The binder covered a patch of the target, a MoaD/ThiS family protein from Thermoprotei, where exposed strands met neighboring loops and the edge of a helix. Nonpolar side chains lay there alongside acidic and basic ones. The binder was a 94-residue minibinder that faced this surface with its second and third helices.

Target sequence: MTLIKFYGYYREKIGENSIEVRGAYTLQELLEKLKEELKEKKEILFEDGKLKRNILLAVNDDLVSLDNIAEVYISDKDTVSIMPLPSGG

Starting binder sequence: QIFESSDGRSGRIDELFEFMDENLDEAIAYIQENAGGNKDDAERFKSFLRDVDDTFAEVVEDVDDLEEVEQVARIYVKYLKAEAEKEIKKEQQQ

In silico complex, binder last:
Amino acid sequence: MTLIKFYGYYREKIGENSIEVRGAYTLQELLEKLKEELKEKKEILFEDGKLKRNILLAVNDDLVSLDNIAEVYISDKDTVSIMPLPSGG
Amino acid sequence: QIFESSDGRSGRIDELFEFMDENLDEAIAYIQENAGGNKDDAERFKSFLRDVDDTFAEVVEDVDDLEEVEQVARIYVKYLKAEAEKEIKKEQQQ
């Protein structure tokens, strides 16, 4: 299972420090499964079916562009971090 | 923590943050070299993040694990480096 960690605003609004997701091989698949897991809370992270633009996304220590999520592979040992960006950034 | 309290790493870390627009690679290397799960290093990373932006401060307030603080700091420093590089490229294209 891949671990997804939430920080700051997202941790507070979702009410979980982390969620484990199974069966995803790409970050895009992982995020689609996360969207299903969050149900009505998905609007905290997603807008128009896509991650909000003010999210900083990382796999382990590596930043990921929101435009490349279909090309990023993940494993059971990876941690995906969802962190807020500073305002205006 | 009192700014003039003693010599050492806290003063050097503050100097690195002032150089970030010009010396970001050196700031990242310093943080990576000094990130060893040490309690003092974790507090220095939290202090850095608190000083940069209220959003970063909110993130580190809820992080108690030393290795997690280090990971958060590395991610945010990489973000800051990427943003600085974007600004440099925009200026070169004008």

All structures and binding effects described here were inferred by computation, not observed in experiments. Each mutant was compared with the baseline, the best design up to that point, and every substitution was in the binder.

## D62S and E68R

The backbone of binder D62 hydrogen-bonded to target R11, while binder E68 formed salt bridges with target K5 and R11 and both touched and hydrogen-bonded to Y7. With D62S and E68R, the mutant underperformed in silico and was set aside. It could not be placed reliably on the target. Arginine facing basic residues was plausibly repelled, although D62S may have contributed.

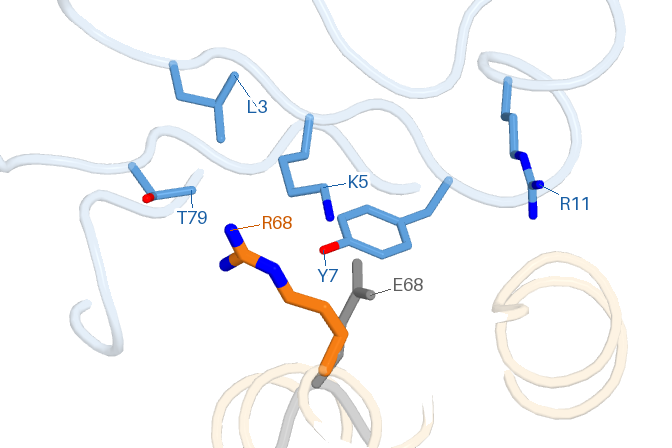
E68R is shown near target K5, Y7 and R11, with the old side chain gray, the new one orange and target residues blue. These views use one predicted model apiece and draw its polar contacts as dashes; the text counts only contacts that most of the models share.

## F56K and E68I

Binder F56, which rested against target P86, became lysine, and E68, the partner of target K5, Y7 and R11, became isoleucine. The pair was computed to be strongly unfavorable. Again no trustworthy pose emerged. Both failed mutants lacked the carboxylate at 68, suggesting that it mattered, though neither tested this alone.

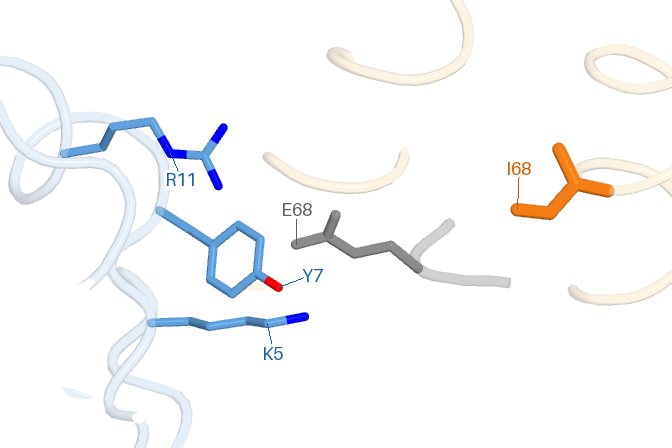
E68I, overlaid on the earlier design's pose, is shown with target K5, Y7 and R11.

## Y76I and Y79V

Binder Y76 lay against target L56 and M83 and hydrogen-bonded to the P84 backbone, while binder Y79 covered target L56, L85 and P86. Introducing Y76I and Y79V was expected to reduce affinity. I76 made no lasting contact, and V79 reached only target L56 and L63. Short, branched side chains probably could not span the surface as the tyrosines had.

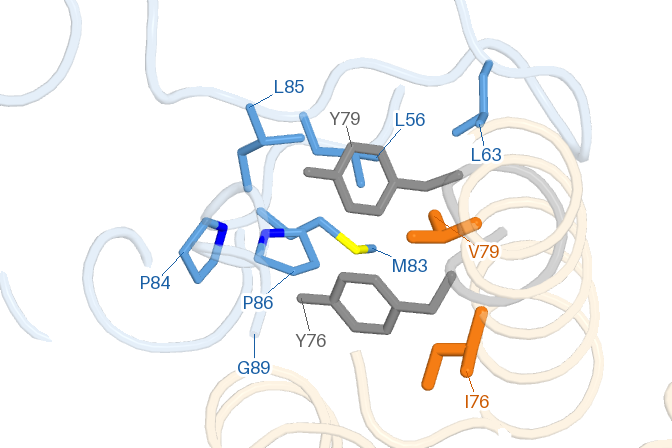
Y76I and Y79V are shown with target L56, L63 and M83 through P86.

## Q71S

Q71S shortened a helix 3 residue that hydrogen-bonded to target D61 and the N60 backbone. This mutant outperformed the starting design in silico and became the baseline. Serine kept only the bond to D61. Elsewhere, binder D62 gained a salt bridge with target R11, and binder V52 replaced D53 and F56 against target P86. A smaller residue may have let the helices settle differently.

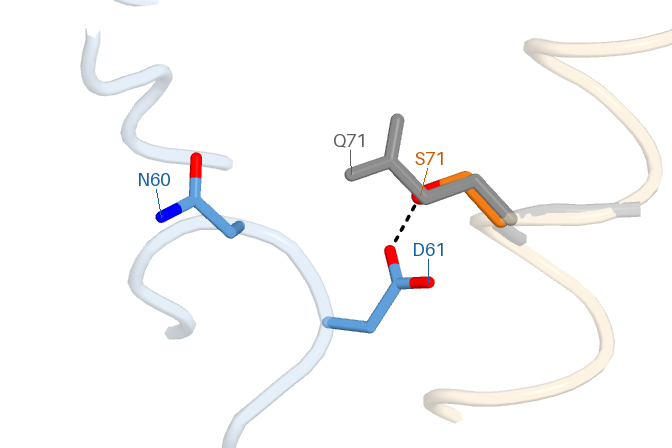
Q71S is shown beside target N60 and D61.

## D41S

D41S altered a helix 2 residue with no persistent target contact. Predicted affinity was essentially unchanged, and the baseline stood. Serine also stayed clear of the target, consistent with a position outside the interface.

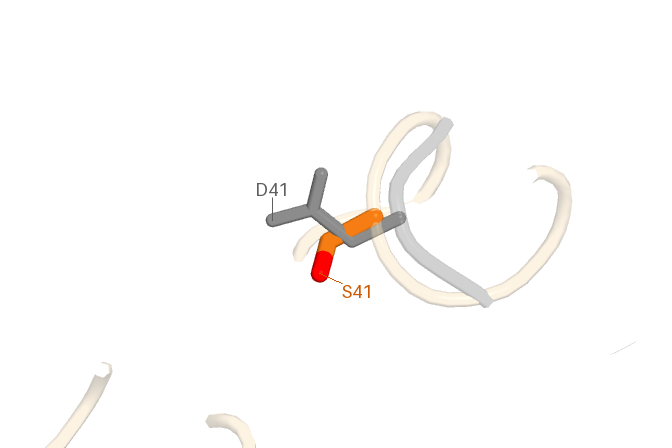
D41S is shown with no target residue close enough to draw.

## V59E

Binder V59 nestled against target Y7 and P84. The V59E mutant was expected to be a weaker binder. Glutamate retained P84 but lost Y7, and the backbone bond from binder D62 to target R11 and the salt bridge from binder R74 to target D61 disappeared. A charge was probably ill suited to a site between two rings.

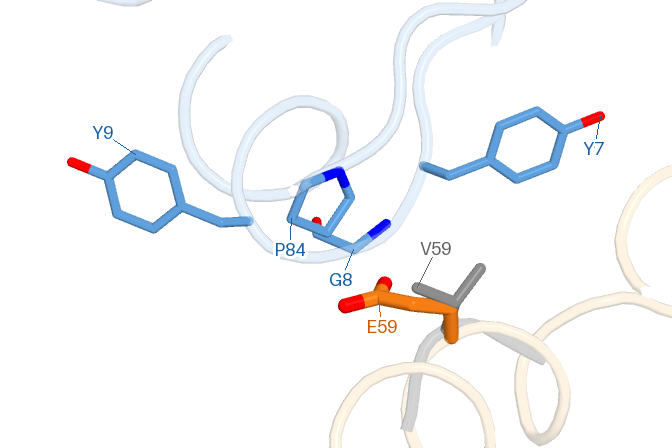
V59E is shown with target Y7, G8, Y9 and P84.

## S71G

S71G removed the hydroxyl that hydrogen-bonded to target D61. The mutant performed about as well as the baseline in silico and was not adopted. Glycine only grazed D61, so the earlier benefit of serine probably owed more to removing glutamine than to this bond.

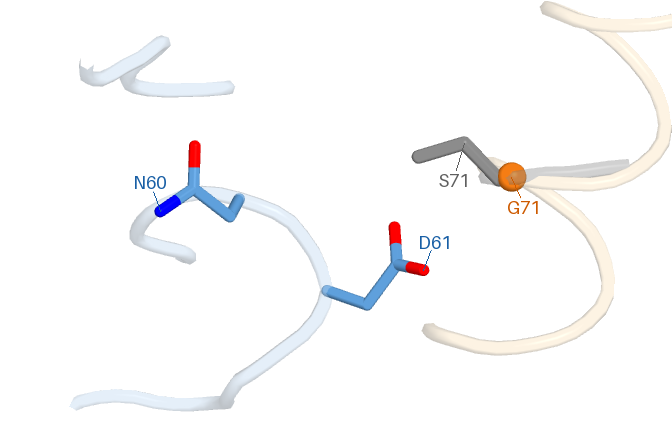
S71G is shown beside target N60 and D61.

## D51N and Y76W

Binder D51 skimmed target P86, S87 and G88, while binder Y76 contacted target L56, M83 and P86 and bonded to the P84 backbone. Together, D51N and Y76W were computed to be unfavorable. N51 had no stable contact, and W76 kept only M83. Tryptophan, bulkier and lacking the hydroxyl, likely fitted poorly, although its effect was not separated from that of D51N.

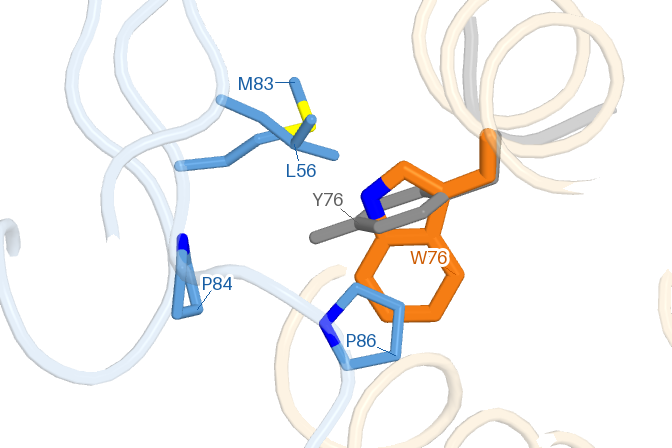
Y76W is shown with target L56, M83, P84 and P86.

## D51S and E83K

D51S changed the residue at the fringe of target P86 through G88, and E83K reversed a binder charge that had no regular partner. The computed effect was neutral, and neither was retained. S51 hydrogen-bonded to the target S87 backbone, and K83 touched G89 and bonded to its backbone. Bonds to this probably flexible tail apparently added little.

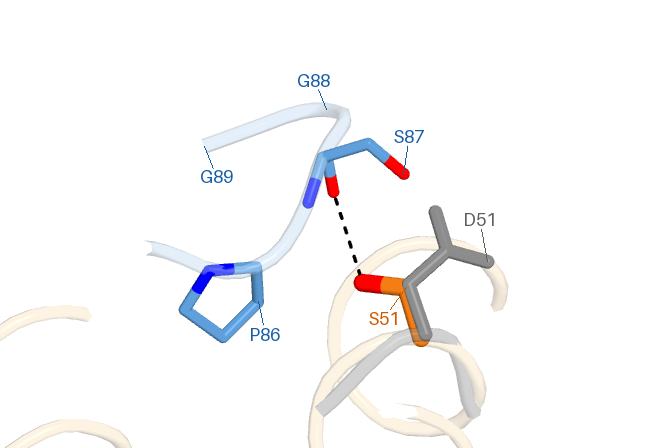
D51S is shown beside target P86 through G89.

## D51S and T55I

D51S, again at the edge of the target's tail, was paired with T55I, where threonine touched only target P86. The combination was expected to enhance affinity and became the baseline. I55 spread across target P84, L85 and P86. Binder S51 and F48 also met P86, while Y76 and Y79 released it. Greater nonpolar coverage by isoleucine was the likelier explanation, since D51S had brought no gain alongside E83K, but T55I was never tested alone.

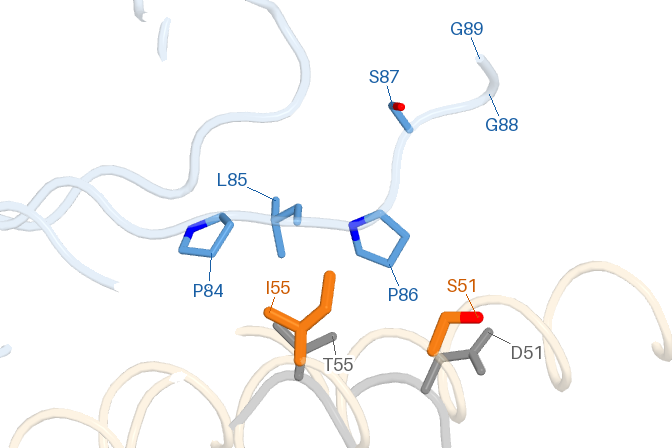
T55I and D51S are shown along target P84 through G89.

## V63L and Y79A

Binder V63, in a loop, touched target Y7, and binder Y79 lay over target L56 and L85. The mutant carrying V63L and Y79A underperformed severely in silico. L63 still met Y7, but A79 kept only L56, and binder I55 also lost L85. Removing the aromatic ring probably left L85 uncovered, though the larger loop residue may have shared the blame.

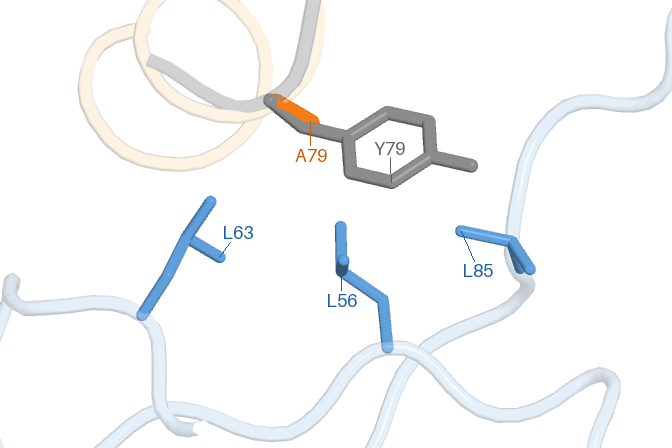
Y79A is shown with target L56, L63 and L85.

## I55M and V59F

I55M replaced the residue spanning target P84 through P86, and V59F enlarged the one between target Y7 and P84. A much weaker binder was predicted. M55 lost L85, F59 lost P84, and binder V63 parted from target Y7. Both new residues were hydrophobic, which suggested that shape mattered as well as nonpolar character.

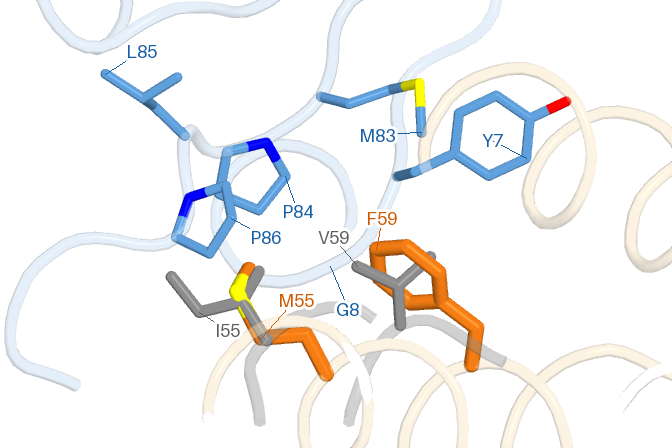
I55M and V59F are shown with target Y7, G8 and M83 through P86.

## R74N and I75V

Binder R74 formed a salt bridge with target D61, and binder I75 sat among target L56, A58, D61 and M83. R74N with I75V made no appreciable difference in silico, so the baseline remained. N74 merely brushed D61, whereas V75 preserved the isoleucine's contacts and binder V72 regained target M83. Either both substitutions were tolerated or their effects canceled.

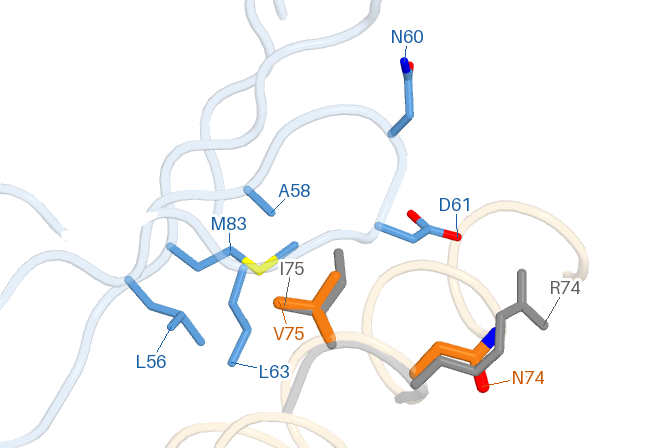
I75V and R74N are shown with target L56, A58, D61 and M83.

## I31V and I75V

I75V, at the site lined by target L56, A58, D61 and M83, was next combined with I31V, at a helix 1 position that made no sustained target contact. This pair was computed to be favorable and became the baseline. V75 kept the same neighbors, binder V72 again reached target M83, and V31 remained off the interface. Valine may have allowed a closer fit, but an indirect effect of I31V could not be excluded.

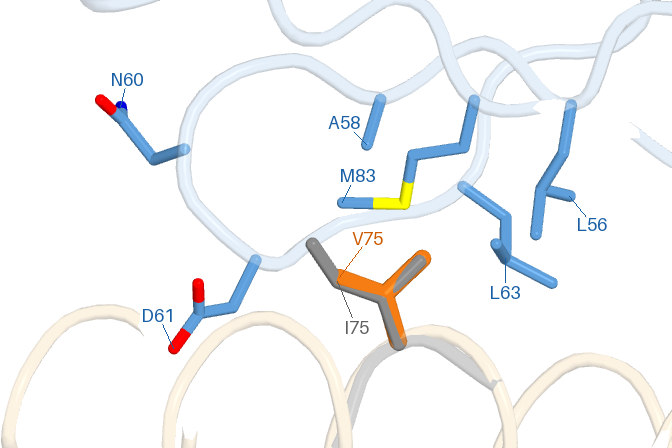
I75V is shown among target L56, A58, D61 and M83.

## R74N and K81E

R74N removed the arginine paired with target D61, and K81E reversed a binder charge with no consistent target contact. Affinity was expected to fall sharply. Neither new residue engaged the target, and binder F48 lost target P86. Both substitutions made helix 3 more negative near an acidic target loop, a possible cause. Because R74N had earlier been tolerated alongside I75V, the lost salt bridge alone did not explain the size of the effect.

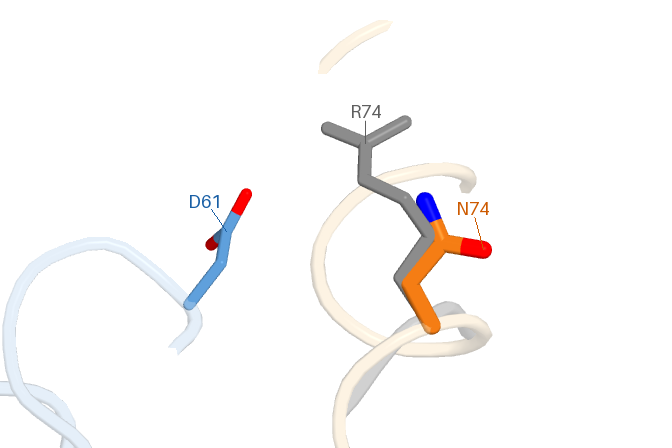
R74N is shown beside target D61.

## Y79E

Y79E replaced the ring covering target L56 and L85. On its own, this substitution was computed to be highly unfavorable. Glutamate touched the same leucines, so the cost probably lay in pressing a carboxylate against nonpolar surface. The poor predictions for mutants with valine or alanine here also fitted a preference for a large, uncharged side chain.

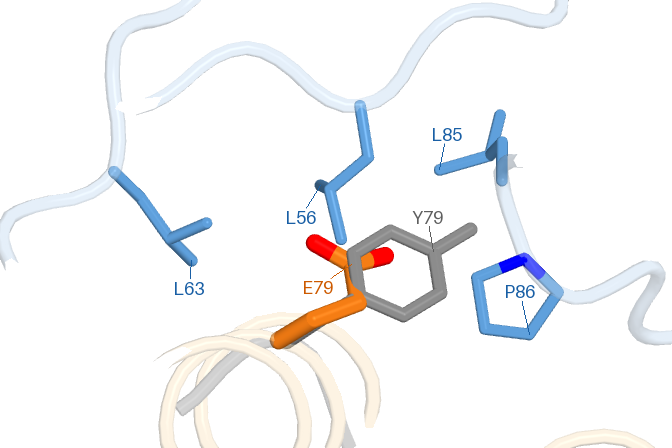
Y79E is shown with target L56, L63, L85 and P86.

## V63E and V75K

Binder V63 leaned on target Y7, and binder V75 occupied the site formed by target L56, A58, D61 and M83. With V63E and V75K, the mutant underperformed the baseline by a wide margin in silico. E63 traded Y7 for a salt bridge with target R11, which binder E68 lost. K75 left L56 and D61, reaching target L63 and the N60 backbone, and binder S71 lost its bond to target D61. The new polar contacts probably could not repay the disrupted packing.

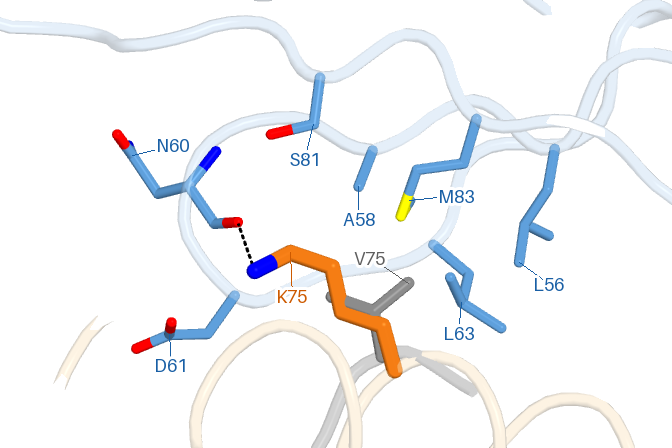
V75K is shown with target L56, A58, N60, D61, L63 and M83.

## What the predictions favored

The best design carried I31V, D51S, T55I, Q71S and I75V. It had a confidently modelled interface and far outperformed the starting design in silico.

Final binder sequence: QIFESSDGRSGRIDELFEFMDENLDEAIAYVQENAGGNKDDAERFKSFLRSVDDIFAEVVEDVDDLEEVESVARVYVKYLKAEAEKEIKKEQQQ

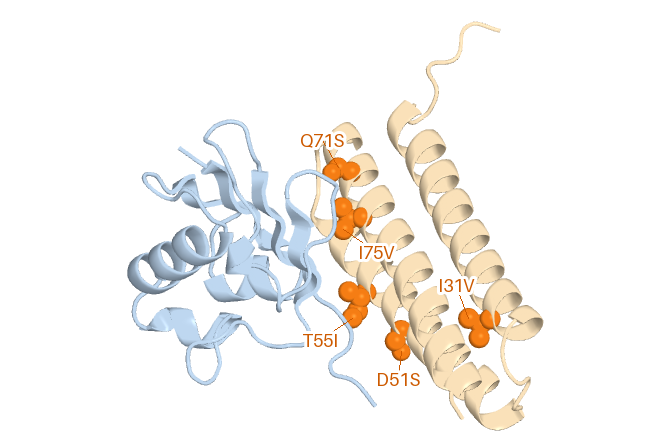
The final complex is shown with the target pale blue, the binder pale orange and side chains differing from the start as orange spheres.

The predictions favored a closely fitted nonpolar center. Binder I55 covered target P84 through P86, V59 and V63 met target Y7, and V75 sat against target L56, A58 and M83, all with compact, branched side chains. Binder positions 76 and 79 fared best as tyrosine, covering target L56, M83 and L85, with Y76 also bonding to the P84 backbone.

Around this center, the models favored complementary charges: binder E68 facing target K5 and R11, and binder R74 and K78 facing target D61 and D62, although R74 was not always needed and K78 was never varied. Binder position 71 preferred a small residue. The changes to avoid, several judged only in pairs, were charges at binder positions 59, 63, 75 or 79, extra bulk at 59 or 76, smaller replacements for either tyrosine, loss of the acid at 68, and added negative charge around 74 and 81.